# Nanobody edits against a Solanum RNase H family protein

Target, an RNase H family protein from Solanum (possibly a single domain): MEVMKNFTESQDKRIGSSIEKMGDRDRSDVRGQVYSILESPVFELYTTEQRIKAAMILCKDDKKMELFLRMGEHDRQTMMWMAVHDKL

Starting nanobody (VHH): EVQLVESGGGLVQTGDSLRLSCAASGSGVLSNRAAWFRQAPGKQRELVARVESPNSKDYADFAKVRFTISRDTAKQTVYLQMSSLRPEDTAVYYCAVLHNAQAYWGQGTQVTVSS

Modelled complex:
Amino acid sequence: MEVMKNFTESQDKRIGSSIEKMGDRDRSDVRGQVYSILESPVFELYTTEQRIKAAMILCKDDKKMELFLRMGEHDRQTMMWMAVHDKL
Amino acid sequence: EVQLVESGGGLVQTGDSLRLSCAASGSGVLSNRAAWFRQAPGKQRELVARVESPNSKDYADFAKVRFTISRDTAKQTVYLQMSSLRPEDTAVYYCAVLHNAQAYWGQGTQVTVSS
């Protein structure tokens, strides 16, 4: 029961490092999640070119990515169709 | 509601031919894109052939010579004609359609090719 650490120094170092990397890592992780969903079975009927087009459209806009990740499967399919057909 | 029913699978010998059928319920279901996929045990599902309006066809490399996809929109049916079958063609074959921005899948039909 003698965990006597310099809390301020240790927490500041961890917090600062997390903030600097979390933003870039979080955005990279979100884009990875979007692409993983676009490769799932519900989208296998689209060509690779169409999936890439949709990924580029979705991933350039943080709001679109956030909506896409929070949607249910039915709405995701509609949003994918819209992206492929230039309706976004 | 769209439903897809595959038929025509079964046990055949190497070198045999087999025709798979996929009957779609619902009006206009085959007006855009339909496809056949397959999944062998322990492998990921893979495209076999795809057809879209008007009659653009796309085949996986293994299927280009031996398989033919076709559709009859009047009968609401998609076909996969498979010839020169090999043991590595053993898989569950699924049909799928893209209708009103939504993907629909059949239950699959087993094809088993013995040596």
């Amino acid at each position: 029961m003698e965990v006597m650490k310099n809390f301020t120094e240790s927490q500041d170092k961890r917090i600062g490092s997390s903030i600097e990397k979390m933003g870039d890592r979080d955005r990279s992780d979100v884009r990875g999640q979007v692409y993983s969903i676009l490769e799932s079975p519900v989208f296998e009927l689209y060509t690779t070119e169409q999936r890439i087009k949709a990924a580029m459209i979705l991933c350039k806009d943080d709001k679109k990515m956030e909506l896409f990740l929070r949607m249910g499967e039915h709405d995701r399919q509609t949003m994918m169709w819209m992206a492929v057909h230039d309706k976004l | 509601e769209v439903q897809l029913v595959e038929s025509g699978g079964g046990l055949v010998q190497t070198g045999d031919s087999l025709r798979l059928s996929c009957a779609a319920s619902g009006s206009g279901v085959l007006s855009n894109r339909a496809a056949w996929f397959r999944q062998a045990p322990g492998k990921q599902r893979e495209l076999v052939a795809r057809v879209e309006s008007p009659n653009s066809k796309d085949y996986a490399d293994f299927a280009k010579v031996r398989f033919t996809i076709s559709r009859d929109t009047a009968k609401q049916t998609v076909y996969l004609q498979m010839s020169s079958l090999r043991p590595e063609d053993t898989a569950v074959y699924y049909c799928a359609v893209l209708h009103n921005a939504q993907a629909y899948w059949g239950q699959g039909t087993q094809v088993t090719v013995s040596s």

The site comprised target loop residues V42, E44, L45, Y46 and T47 and helical residues Q50, H74, Q77, T78, W81 and H85. Numbering is sequential along each chain rather than by an antibody scheme.

All structures and binding changes came from computational prediction of each variant's interface, not from measurement. Every variant was built on and compared with the reference, the best design up to that point. Edits, all in the binder, were carried forward only when a variant became the reference.

## L98→A

L98, in CDR3, packed against target Y46. In silico, the L98→A variant's affinity declined sharply relative to the reference. The model could not place the binder reliably. Alanine was probably too short to cover the aromatic ring.

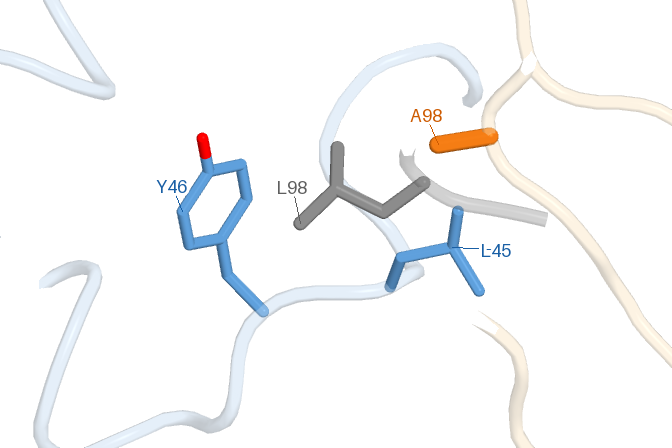
L98→A near target L45 and Y46, with the old side chain gray, the new one orange and target residues blue. Here and below, any dashes link polar atoms that lie close in one sampled model; a bond that most other predictions lack is treated as absent in the text.

## R33→V and A101→S

R33 (CDR1) lay against target L45 and hydrogen-bonded to its backbone and to target Q50, while A101 (CDR3) rested on target W81. Modeling suggested that, upon these edits, the binder gained substantial affinity, and this variant became the reference.

V33 kept the L45 packing, and binder R50 took over both hydrogen bonds. S101 stayed on W81 and added a hydrogen bond to target T78. Either a better division of nonpolar and polar roles around L45 or the new hydroxyl could have contributed.

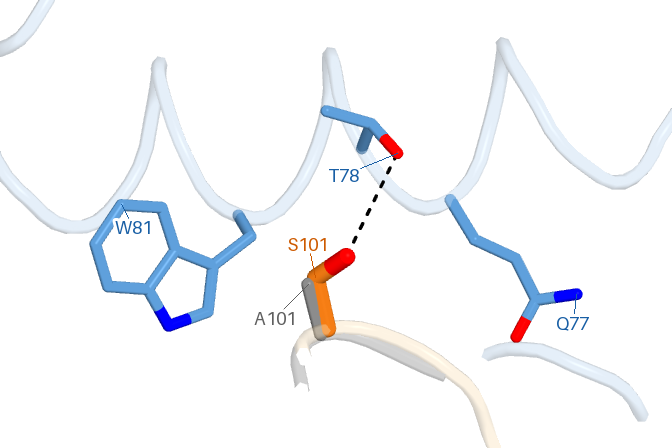
A101→S near target Q77, T78 and W81.

## L98→I

The leucine's packing partner was target Y46. What L98→I produced was tighter predicted binding, and the edit was carried forward. I98 reached both L45 and Y46 of the target, and binder W105 also packed on L45. Branching nearer the backbone apparently suited this hydrophobic patch.

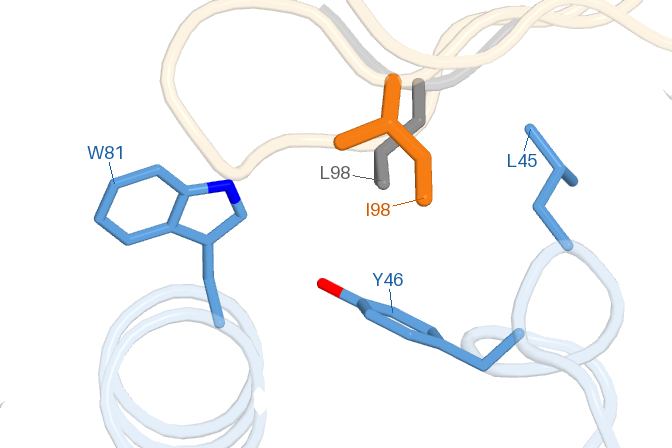
L98→I near target L45, Y46 and W81.

## I98→W

I98 spanned target L45 and Y46. Carrying I98→W, the binder was predicted to attach far less firmly. No dependable pose emerged, plausibly because the indole was too bulky for the space isoleucine filled.

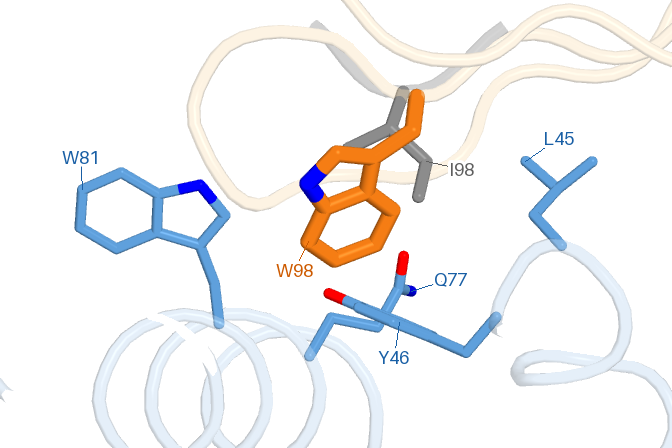
I98→W near target L45, Y46, Q77 and W81.

## N32→K, R50→S and S101→G

N32 (CDR1) grazed target W81 and H85. R50 (CDR2) packed on target T47 and hydrogen-bonded to Q50 and the L45 backbone, while S101 lay against target T78 and W81. In silico, affinity fell well below that of the reference. The binding geometry was unresolved. Losing arginine's reach was a plausible cause, but no edit was tested alone.

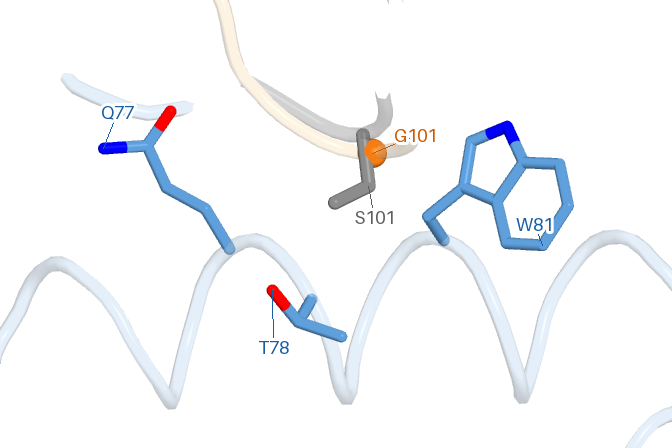
S101→G near target Q77, T78 and W81.

## D58→E

D58, in CDR2, only brushed target T47. Modeling suggested that, upon D58→E, the binder retained its affinity, and the reference stood. E58 was equally peripheral, so a longer side chain with the same charge seemed to matter little.

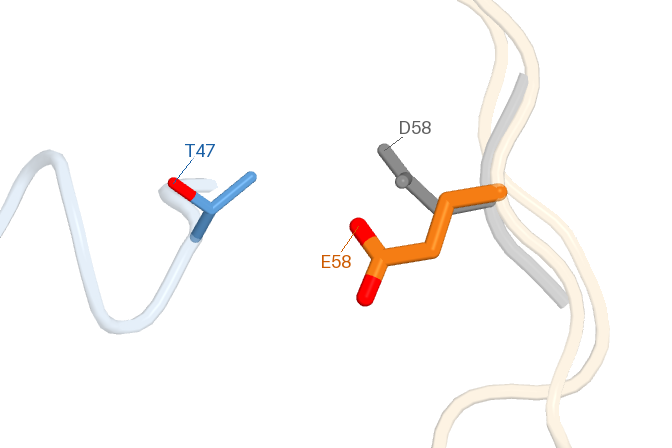
D58→E near target T47.

## H99→F

H99, in CDR3, had no persistent partner on the target. What H99→F produced was essentially unaltered predicted binding, and the edit was not kept. F99 found no steady partner either, presumably leaving its hydrophobic ring unused.

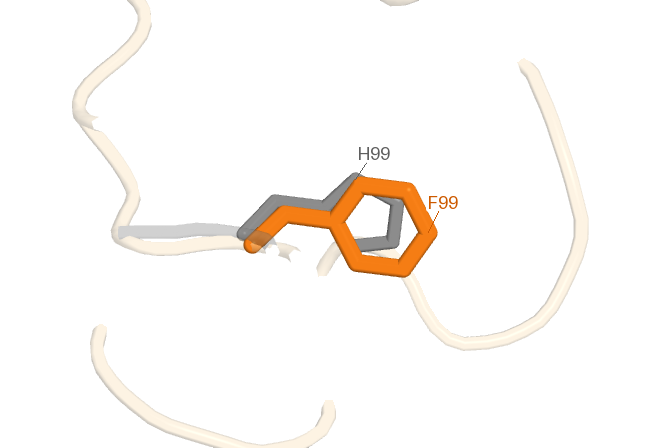
H99→F, with no target residue close enough to be drawn.

## D58→N and A96→E

D58 sat at the fringe of target T47, and A96 (CDR3) packed against target L45. Carrying both edits, the binder was expected to attach much less firmly. The model did not settle on a pose. A carboxylate beside nonpolar L45 and near acidic target E44 was the likelier culprit, although D58→N could not be excluded.

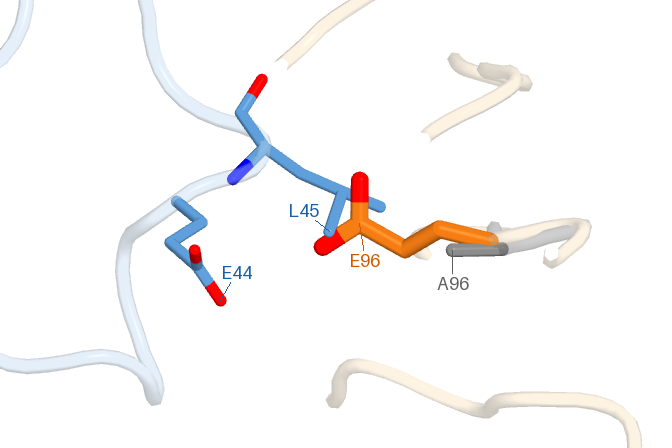
A96→E near target E44 and L45, with the variant superimposed on the earlier design's pose.

## A103→S

A103, in CDR3, hydrogen-bonded through its backbone to target Q77. In silico, the A103→S variant's affinity was on par with the reference, which was retained. S103 made the same bond, as expected for a contact that needs no particular side chain.

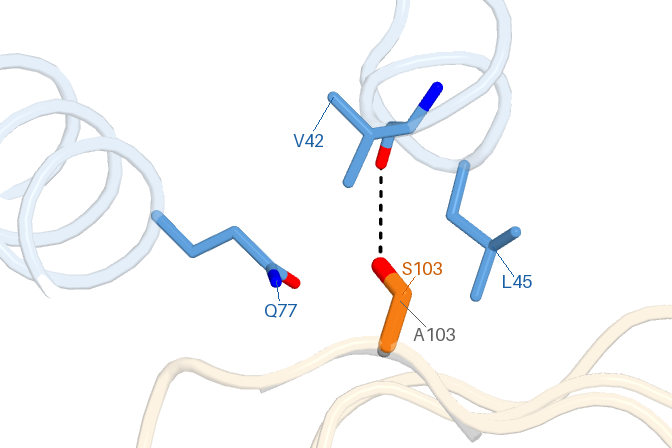
A103→S near target V42, L45 and Q77.

## R50→Y and S101→T

R50 engaged target T47, Q50 and the L45 backbone, and S101 adjoined target T78 and W81. Modeling suggested that, upon these edits, the binder lost considerable affinity.

Y50 kept the T47 packing but neither hydrogen bond, and binder E52 lost its own bond to target Q50. T101 packed as serine had and hydrogen-bonded to T78. The damage therefore seemed to lie mainly in the polar network around binder position 50.

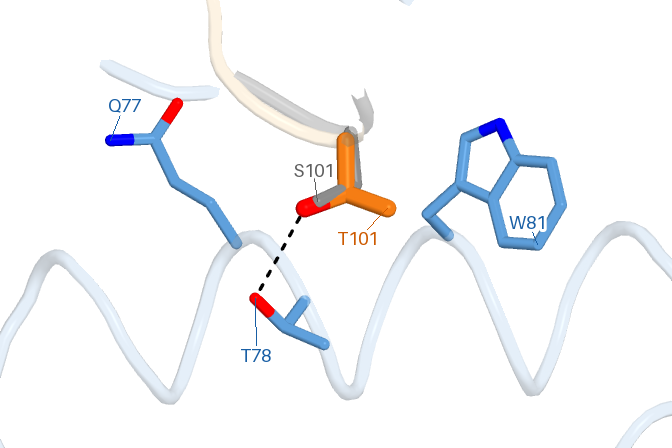
S101→T near target Q77, T78 and W81.

## V33→S and R50→G

V33 packed against target L45, whose backbone R50 bound while also contacting target T47 and Q50. What this pair produced was much weaker predicted binding. No reliable complex was obtained. Removing nonpolar cover and hydrogen-bond donors together probably undermined the hold on this loop.

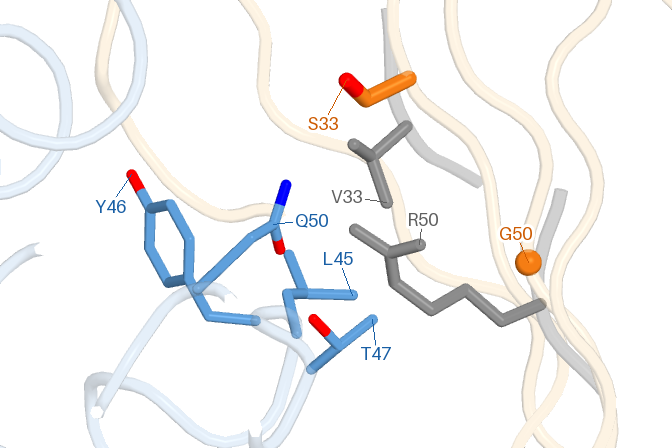
R50→G and V33→S near target L45, Y46, T47 and Q50.

## N32→D, S53→G and P54→E

N32 lightly touched target W81 and H85, whereas S53 and P54 (CDR2) made no lasting contact. Carrying these edits, the binder was predicted to attach more firmly, and all three entered the reference.

D32 hydrogen-bonded to W81, a carboxylate being a good acceptor for the indole NH. G53 and E54 still lacked steady contacts. The new bond offered the simplest explanation, but altered CDR2 flexibility might also have helped.

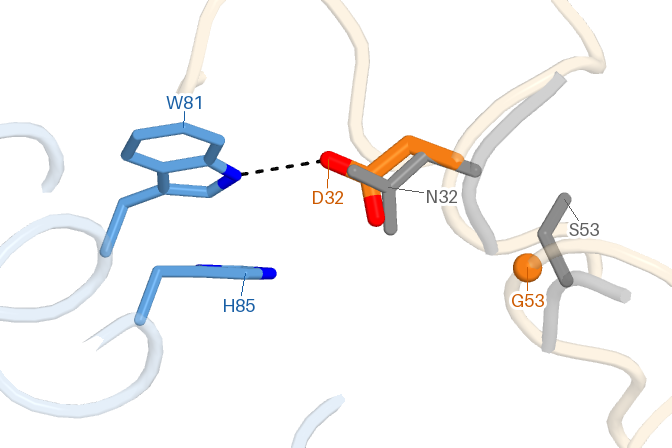
N32→D and S53→G near target W81 and H85.

## A103→R

A103 contributed only its backbone bond to target Q77. In silico, the A103→R variant's affinity matched that of the reference, and alanine was kept.

R103 preserved that bond and reached further across the target, packing on V42, hydrogen-bonding to the P41 backbone and forming a salt bridge with E73. However, binder R50 lost its bond to target Q50, which may have offset these additions.

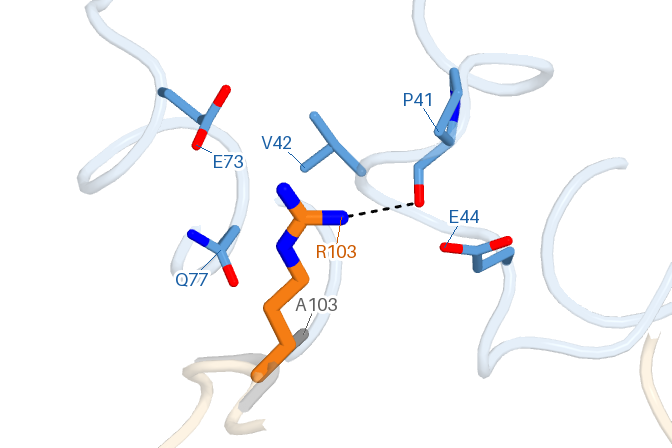
A103→R near target P41, V42, E44, E73 and Q77.

## R50→L and Q102→R

R50 held target L45, T47 and Q50. Q102 (CDR3) packed on target H74 and Q77 and hydrogen-bonded to Q77, T78 and the H74 backbone. Modeling suggested that, upon these edits, the binder lost much of its affinity.

Its placement became uncertain. Leucine cannot form side-chain hydrogen bonds, and arginine lacks glutamine's acceptor oxygen, so either edit could have broken a polar network.

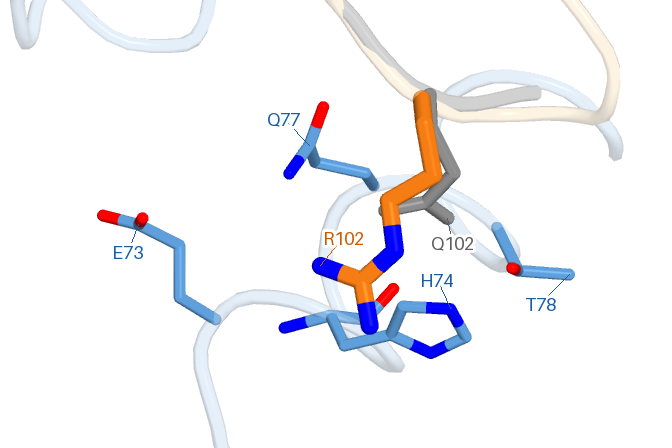
Q102→R near target E73, H74, Q77 and T78, with the variant superimposed on the earlier design's pose.

## D32→N, I98→T and A103→M

D32 hydrogen-bonded to target W81, I98 covered target L45 and Y46, and the A103 backbone bound target Q77. What the three edits produced was markedly weaker predicted binding.

N32 merely skimmed W81, and the smaller, polar T98 hardly reached L45. Binder R50 lost its contacts with target T47 and Q50, and binder S101 its bond to target T78. M103 kept the Q77 bond and packed on target V42 and L45, apparently too little to compensate.

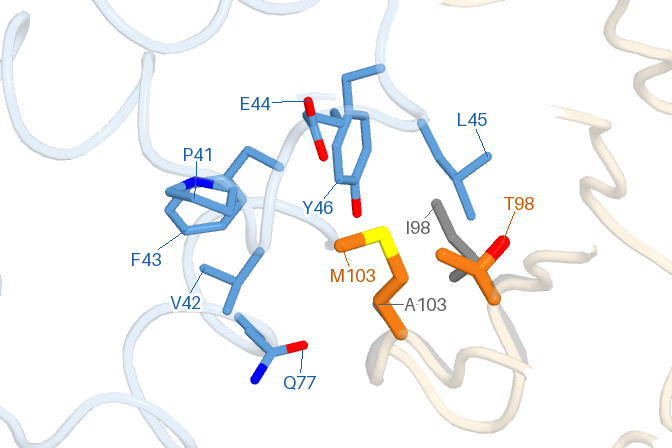
A103→M and I98→T near target V42, L45, Y46 and Q77.

## D32→E and S101→P

D32 bonded to target W81, while S101 hydrogen-bonded to target T78 and packed on T78 and W81. Carrying both edits, the binder was expected to attach far less firmly.

E32 kept the hydrogen bond and packed on W81, as did binder N100. P101 retained the packing but lost the T78 bond. That loss or proline's backbone constraint might have been responsible, although the contacts alone did not explain so large a decline.

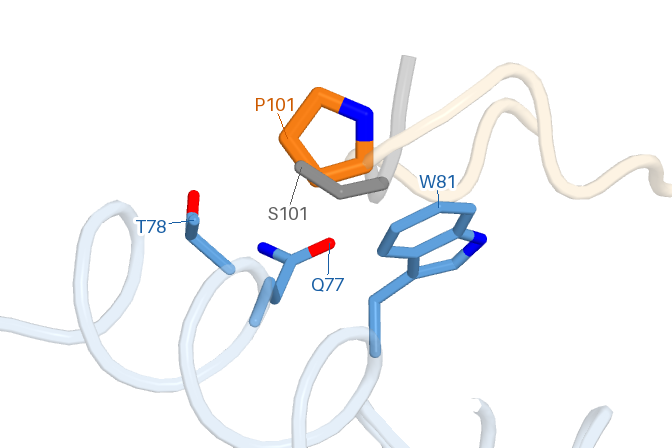
S101→P near target Q77, T78 and W81.

## V33→A and I98→V

V33 and I98 both packed on target L45, and I98 also on target Y46. In silico, the variant's affinity dropped steeply relative to the reference. A33 scarcely met L45, and V98 kept L45 but lost Y46. Trimming both side chains probably left the hydrophobic patch underpacked.

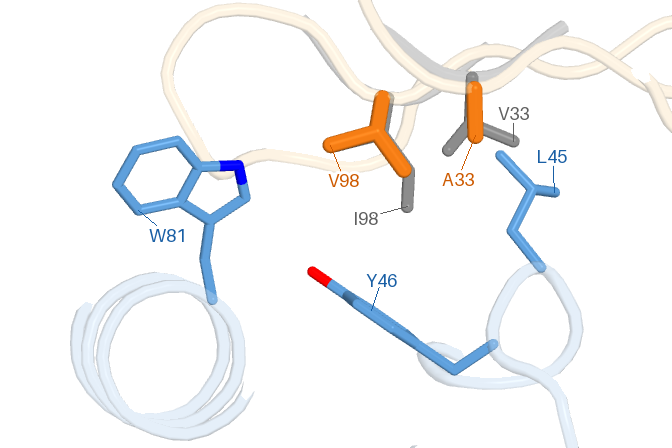
I98→V and V33→A near target L45, Y46 and W81.

## The best design and what the target favors

The best design carried N32→D, R33→V, S53→G, P54→E, L98→I and A101→S. It was predicted to bind far more tightly than the starting nanobody, with a confidently modeled interface.

Final sequence: EVQLVESGGGLVQTGDSLRLSCAASGSGVLSDVAAWFRQAPGKQRELVARVEGENSKDYADFAKVRFTISRDTAKQTVYLQMSSLRPEDTAVYYCAVIHNSQAYWGQGTQVTVSS

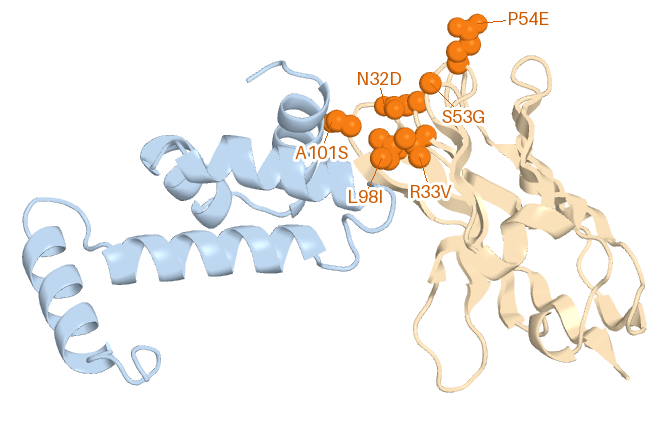
The final complex, with the target pale blue, the binder pale orange and side chains that differ from the start as orange spheres.

The predictions favored close nonpolar packing around target L45 and Y46, supplied by binder V33, A96 and I98 with framework F37 and W105. Position 98 needed a medium-sized aliphatic residue: isoleucine surpassed leucine, while alanine and tryptophan each fared far worse.

Polar contacts surrounded this core. Binder R50 bonded to the target L45 backbone and, with binder E52, to target Q50, while framework R45 paired with target E44. On the helical side, the favored arrangement had binder Q102 bonding to target H74, Q77 and T78, a small hydroxyl residue at 101 facing T78, and aspartate at 32 bonding to target W81.

The predictions argued against shrinking the hydrophobic core, introducing charge at 96 or proline at 101, and replacing R50 or Q102, although most of this evidence came from combined edits. Single edits at 58, 99 and 103 were tolerated without benefit, even when they added contacts.